User: My target is the curli assembly protein CsgC from Alphaproteobacteria: MTGALPASAAALLLLAPTTVTAMTDEPHALTLDVREDAGTIVVQLVGFAPEARQVSYALEVTGQSTSRHKGKTMLAAGTRAVLSTMRTTAGENWCVTLQAEEEGREPYEITQGSCTK

The starting design is a 70-residue minibinder: MEIELKIEGNTVYIRIRLTAAEIKEASKAGLDYPEEREYKIEDLKGEVEIEVEIIFSGGVRRLRFVFEQN

Computed backbone of the complex, before any changes:
Amino acid sequence: MTGALPASAAALLLLAPTTVTAMTDEPHALTLDVREDAGTIVVQLVGFAPEARQVSYALEVTGQSTSRHKGKTMLAAGTRAVLSTMRTTAGENWCVTLQAEEEGREPYEITQGSCTK
Amino acid sequence: MEIELKIEGNTVYIRIRLTAAEIKEASKAGLDYPEEREYKIEDLKGEVEIEVEIIFSGGVRRLRFVFEQN
């Protein structure tokens, strides 16, 4: 709490996308990390961009409860940020859907799990 | 920071806003920071835990909410 730096001294994960020589098809700045553990899922919304970038998003997690999260944030250049972590009781069929938009780019959607139409 | 929490039956709403003073401090670094995060939990069953990171110039703030039914 006091005096201690946030312990992120090893913060720079250069797992950042390979040096991009592709034209304008940058990797999307928002990704999902979903982990399943004994009837619980842990959903992390992760942001990373090489340059500061405004993002907006709507995340829906269905398990035993339905949880929705909306936000708008500025991603700092070159820094991985975990924007939200949700741990929830999941049933047999869970679904995570992210709808996202980055400043100046087309919206995109990421889904994981048993997302039925 | 302002936090609104409303619980009606098995529905939870959370709205998190930065105050005008906090936004002004963030703007001194030349960046707009998020003003609002919103969460809605419907048909709460079991446990839902939410952690939020809010990034200011100069640091990161983390909020944690835990909701349980029964």

Where do they meet?

Expert: Mostly along strand edges. The binder's third strand pairs with target T66 to K70, its fourth pairs with target L83 to T89, and the loop between them meets target Q64 and S65. All structures and outcomes here are computed, so experiments could show something different. Each step is compared with the baseline, the best design so far.

User: Should I prioritize E51I when choosing binders to make?

Expert: No, predicted binding falls sharply. Binder E51, in the fourth strand, pairs backbone to backbone with target T85. Isoleucine could in principle do likewise, yet no reliable complex emerges, so the contacts don't explain the loss.

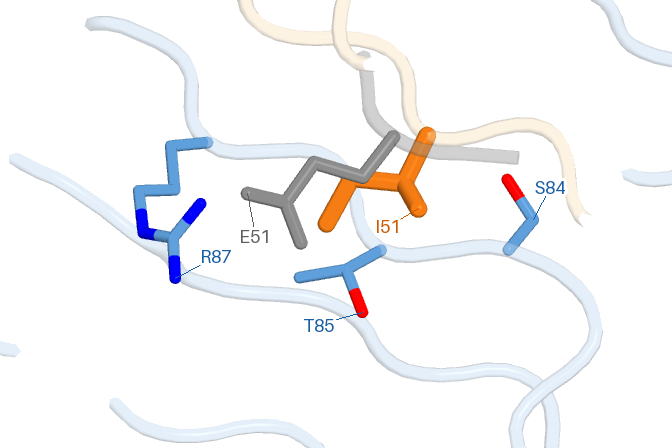
E51I overlaid on the baseline pose near target S84, T85 and R87, with the old side chain gray, the new orange and target residues blue. Each close-up shows one of several predicted models, with close polar atoms joined by dashes; only those that persist from model to model count as bonds in the text.

User: True or false: E53P would boost affinity.

Expert: False; predicted affinity stays about level. Proline, lacking an amide hydrogen, gives up the fourth strand's backbone bond to target L83 and only grazes V82. Binder R37 loses its hydrogen bond to target Y57, while binder Y39 gains packing against target M86, perhaps compensating.

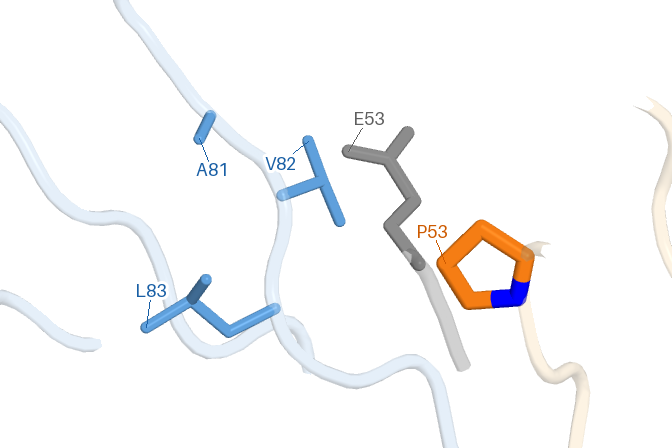
E53P beside target A81, V82 and L83.

User: What's your best estimate of how E49D affects binding?

Expert: It weakens it greatly, by this estimate. Binder E49 pairs with the backbone of target R87. Aspartate keeps the charge but is shorter and less suited to strands, which may be why the model cannot place this binder convincingly.

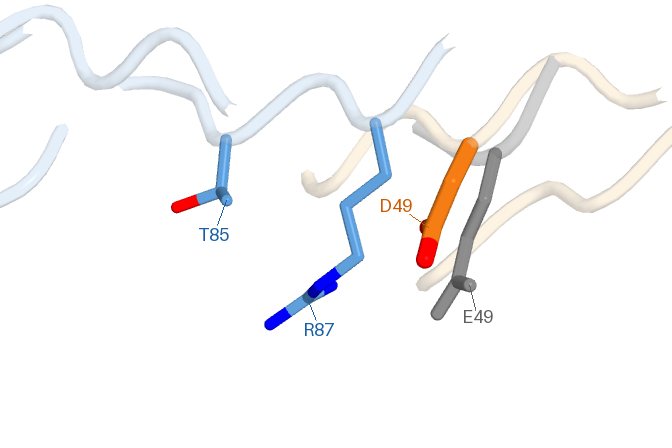
E49D overlaid on the baseline pose near target T85 and R87.

User: Is binding lost with E51Y?

Expert: Yes, predicted binding declines, and the pose opposite target T85 becomes uncertain. Tyrosine, like isoleucine, removes a negative charge near target R87, a possible cause.

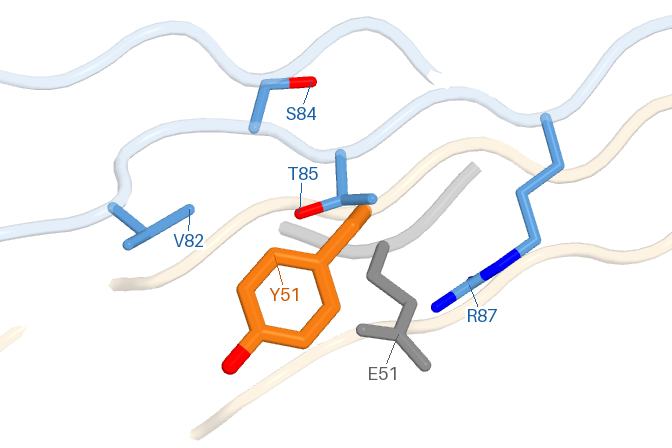
E51Y overlaid on the baseline pose near target V82, S84, T85 and R87.

User: Is complex formation favoured or disfavoured by E49W?

Expert: Disfavoured in the model, with no dependable pose. Tryptophan suits strands, so strand preference alone cannot explain both failures here. Glutamate's combination of reach and charge may fit beside target R87.

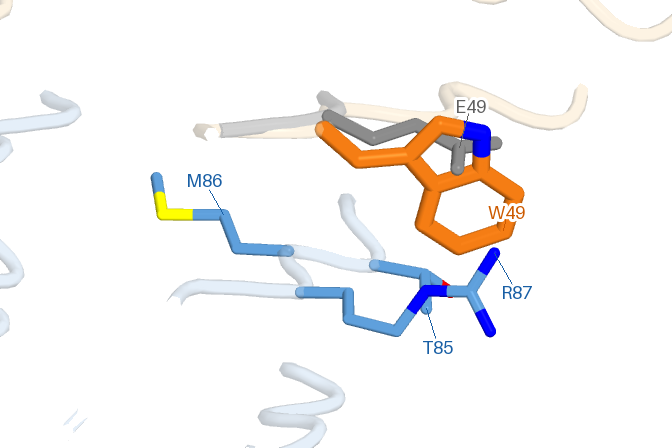
E49W beside target T85, M86 and R87.

User: Does E51T deserve priority?

Expert: No, binding is expected to fall, and the pairing with target T85 is no longer assured. Even a small, polar, strand-friendly residue fails to replace glutamate, again suggesting that charge matters.

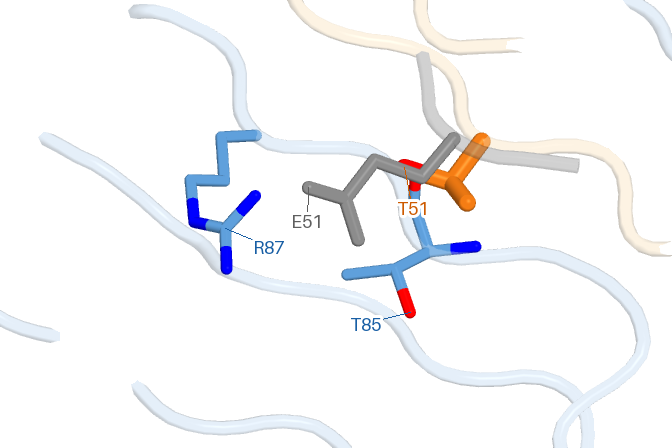
E51T overlaid on the baseline pose near target T85 and R87.

User: True or false: L44Q would raise affinity.

Expert: False; predicted affinity goes down, and docking becomes unreliable. Binder L44, in the connecting loop, only brushes target S65. Its greasy side chain may support the loop in a way polar glutamine cannot.

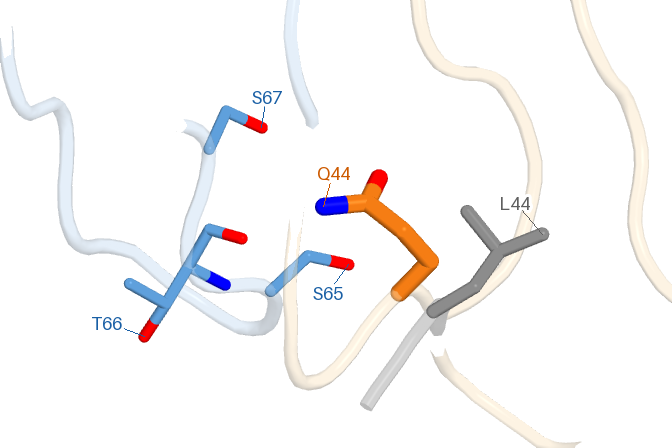
L44Q overlaid on the baseline pose near target S65, T66 and S67.

User: Would you estimate that V48A strengthens, weakens or preserves binding?

Expert: Weakens, by this estimate, leaving the pose unsettled. Binder V48, in the fourth strand, lightly touches target S65, S67 and M86 to T88. Alanine may leave a gap where the two target strands approach.

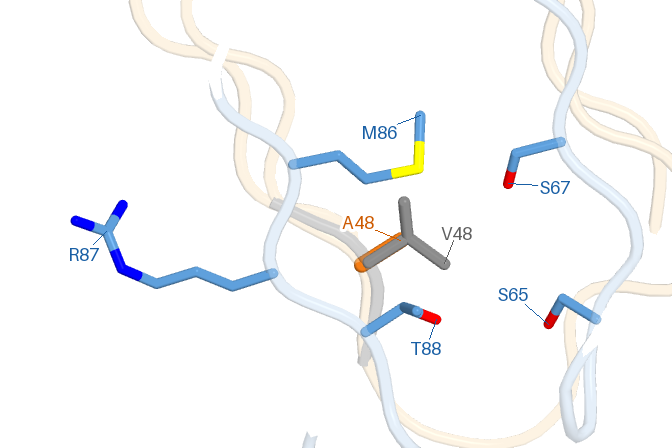
V48A overlaid on the baseline pose near target S65, S67, M86, R87 and T88.

User: Does P34D cost binding?

Expert: Yes, predicted binding declines steeply. Binder P34, early in the third strand, packs against target K72. Aspartate might attract that lysine, but no credible complex forms; the ring's packing or rigidity may matter more.

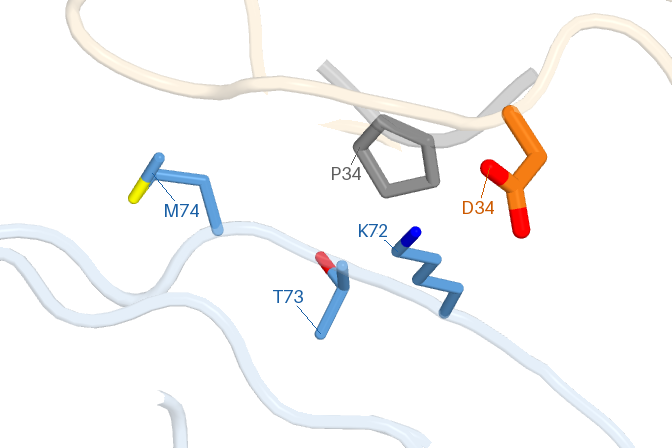
P34D overlaid on the baseline pose near target K72, T73 and M74.

User: Does E42A favour or disfavour the complex?

Expert: It is strongly disfavoured in the prediction, with no trustworthy pose. Binder E42, in the third strand, pairs with the backbone of target T66 and forms a salt bridge with R68. Alanine cannot make that bridge, the likely reason.

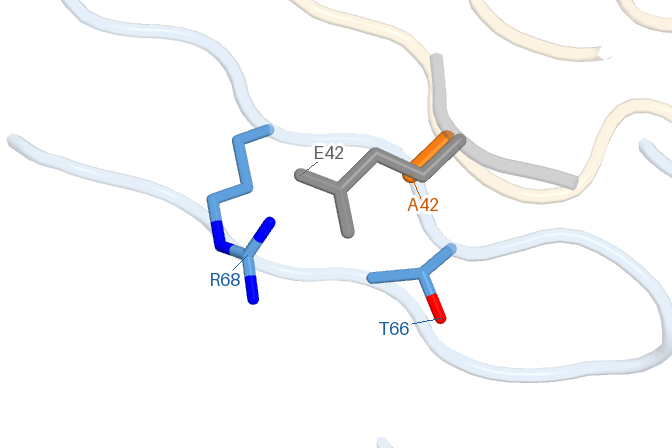
E42A beside target T66 and R68.

User: Should I put L44A high on my list?

Expert: No, predicted binding falls heavily, and the binder's placement is doubtful. The slight contact with target S65 hardly accounts for this; alanine may be too small to brace the loop.

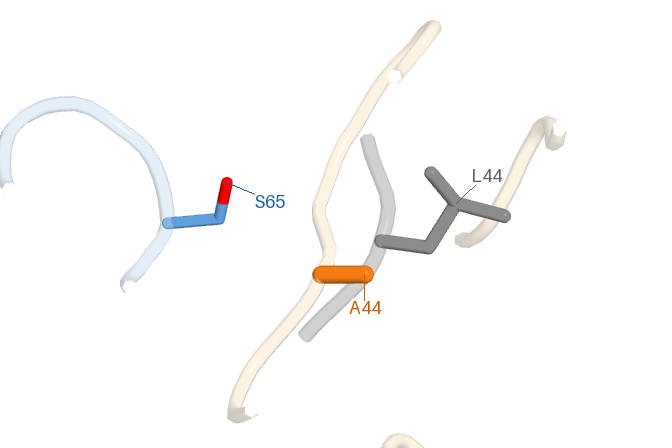
L44A beside target S65.

User: True or false: L44F would improve affinity.

Expert: False; computed affinity drops, again without a secure pose near target S65. Phenylalanine is hydrophobic too, so the position seems to need leucine's size and shape as well.

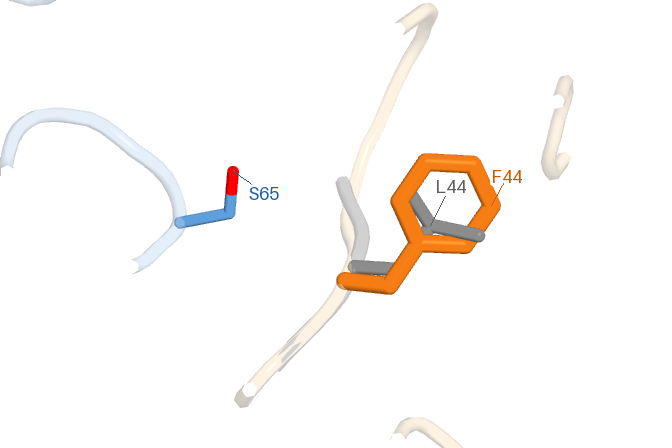
L44F beside target S65.

User: What's your estimate for D43L?

Expert: It weakens predicted binding and leaves the docking uncertain. Binder D43 bonds to target S65 through its backbone, which leucine retains. Aspartate often stabilizes turns, so loop shape may be responsible.

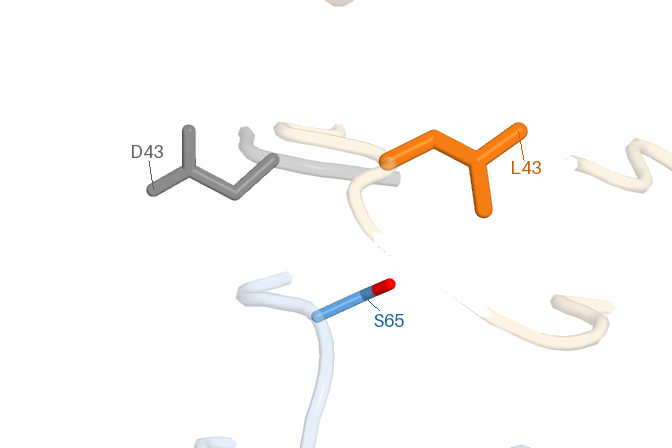
D43L beside target S65.

User: Is binding lost with D32P?

Expert: No, the model shows a large gain, and this becomes the baseline. Binder D32, in the loop before the third strand, only skimmed target M74. Proline packs against target A76, T79 and A81, a small, largely nonpolar patch better suited to a ring than a charge.

Binder Y33 and E35 gain backbone pairing with target M74 and K72, and E35 hydrogen bonds to target Q54. This extension apparently outweighs three lost bonds: binder R37 to target Y57, Y39 to H69, and E53 to L83.

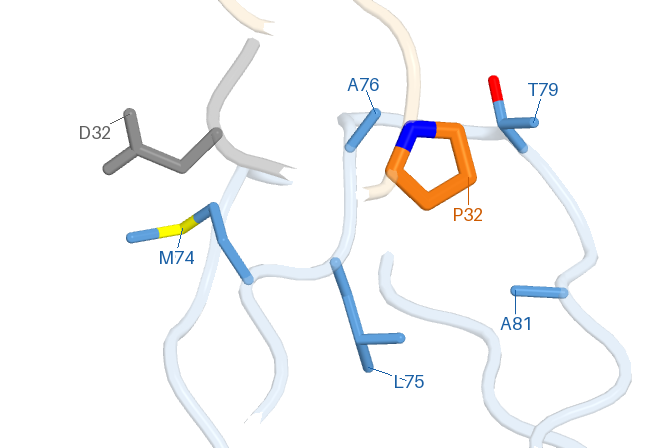
D32P near target M74, L75, A76, T79 and A81, with the old binder overlaid on the new pose.

User: Is complex formation favoured or disfavoured by R37D?

Expert: Strongly favoured in the prediction, so it joins D32P in the baseline. Binder R37, in the third strand, lay against target H69 and L83 and bonded to L83's backbone. Aspartate instead hydrogen bonds to H69. Binder E36 now packs against target G71 and K72, and P32 reaches target L75. A short acid may let the strand settle closer to this lysine-bearing stretch.

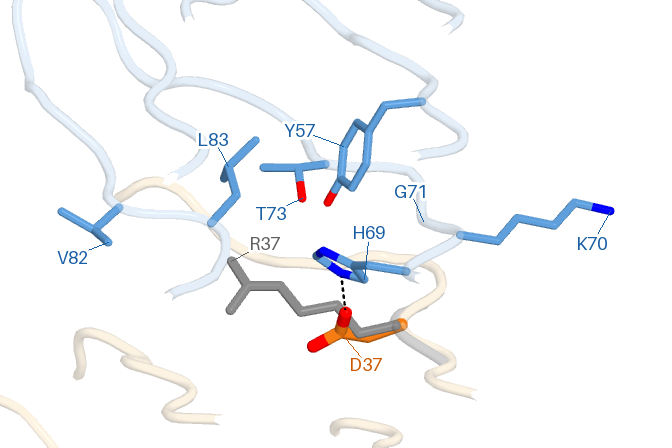
R37D beside target Y57, H69, K70, G71 and L83.

User: Should I prioritize E53P on this baseline?

Expert: No, predicted binding falls. Binder E53 only grazed target V82. Proline packs against target L83, and binder D43 gains a backbone bond to target S65, but binder P32 loses its packing with target L75, A76 and T79. A previously neutral change now seems to disturb contacts that the starting design lacked.

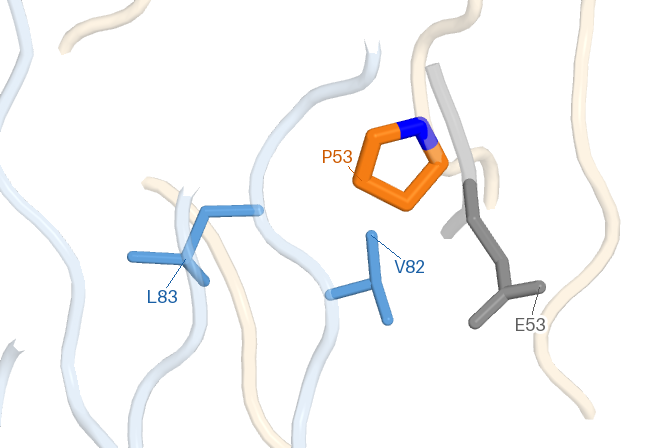
E53P beside target V82 and L83.

User: True or false: K40Y would boost affinity.

Expert: False; modelled affinity stays about level, so the baseline keeps K40. Tyrosine preserves the third strand's backbone pairing with target R68 and adds packing against it, while binder P32 loses its packing with target L75. The backbone seems to do the main work here.

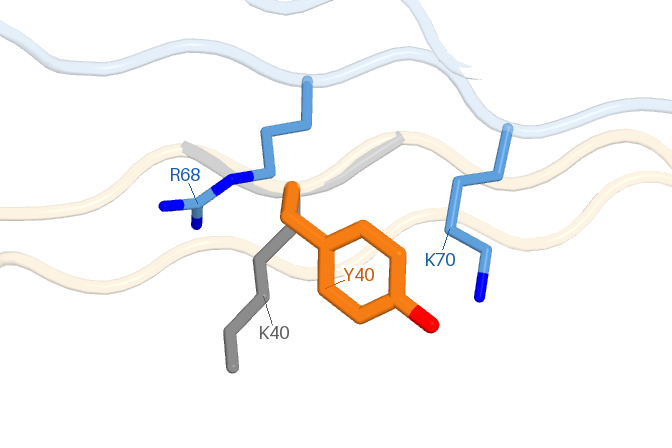
K40Y beside target R68 and K70.

User: By your best estimate, does E47R strengthen, weaken or preserve binding?

Expert: Preserves it, by this estimate, and the baseline keeps E47. Arginine maintains the fourth strand's backbone bonds to target T89 and drops the one to T88, while binder D43 gains one to target S65. Charge reversal is probably tolerated because these contacts use the binder's backbone.

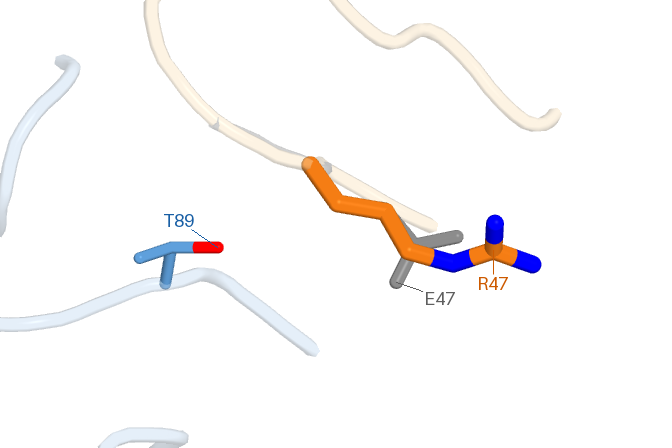
E47R beside target T89.

User: Which design comes out best?

Expert: D32P/R37D, predicted to bind far better than the start, with a confidently modelled interface: MEIELKIEGNTVYIRIRLTAAEIKEASKAGLPYPEEDEYKIEDLKGEVEIEVEIIFSGGVRRLRFVFEQN

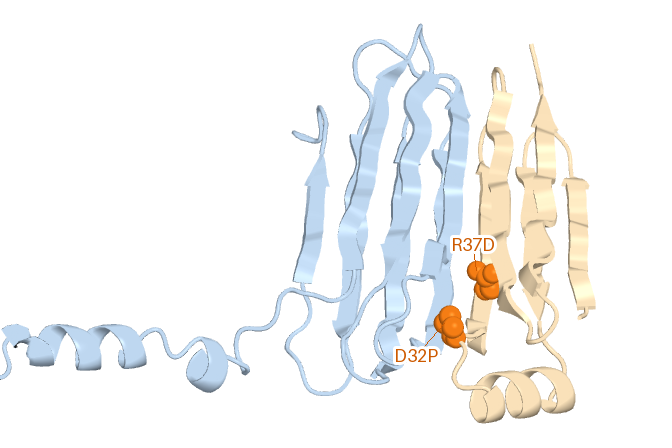
The whole final complex, target pale blue and binder pale orange, with the side chains changed by D32P/R37D as orange spheres.

User: What does this target want from a binder?

Expert: The predictions favour two binder strands pairing along the target's edges, one from T66 to M74 and the other from T85 to T89. For side chains, they favour proline at binder 32 against target L75, A76, T79 and A81, aspartate at 37 for target H69, and glutamate at 42 for target R68. Binder Y39 and I50 add packing against target H69 and M86, though neither position was varied.

They also favour keeping binder P34, D43, L44, V48, E49 and E51, with less certain reasons, since those replacements gave unreliable poses on the starting design. Binder positions 40 and 47 look more forgiving. For predicted binding, avoid shrinking L44 or V48, removing the charge at 42, replacing the glutamates at 49 and 51, or adding proline at 53 to the D32P/R37D design.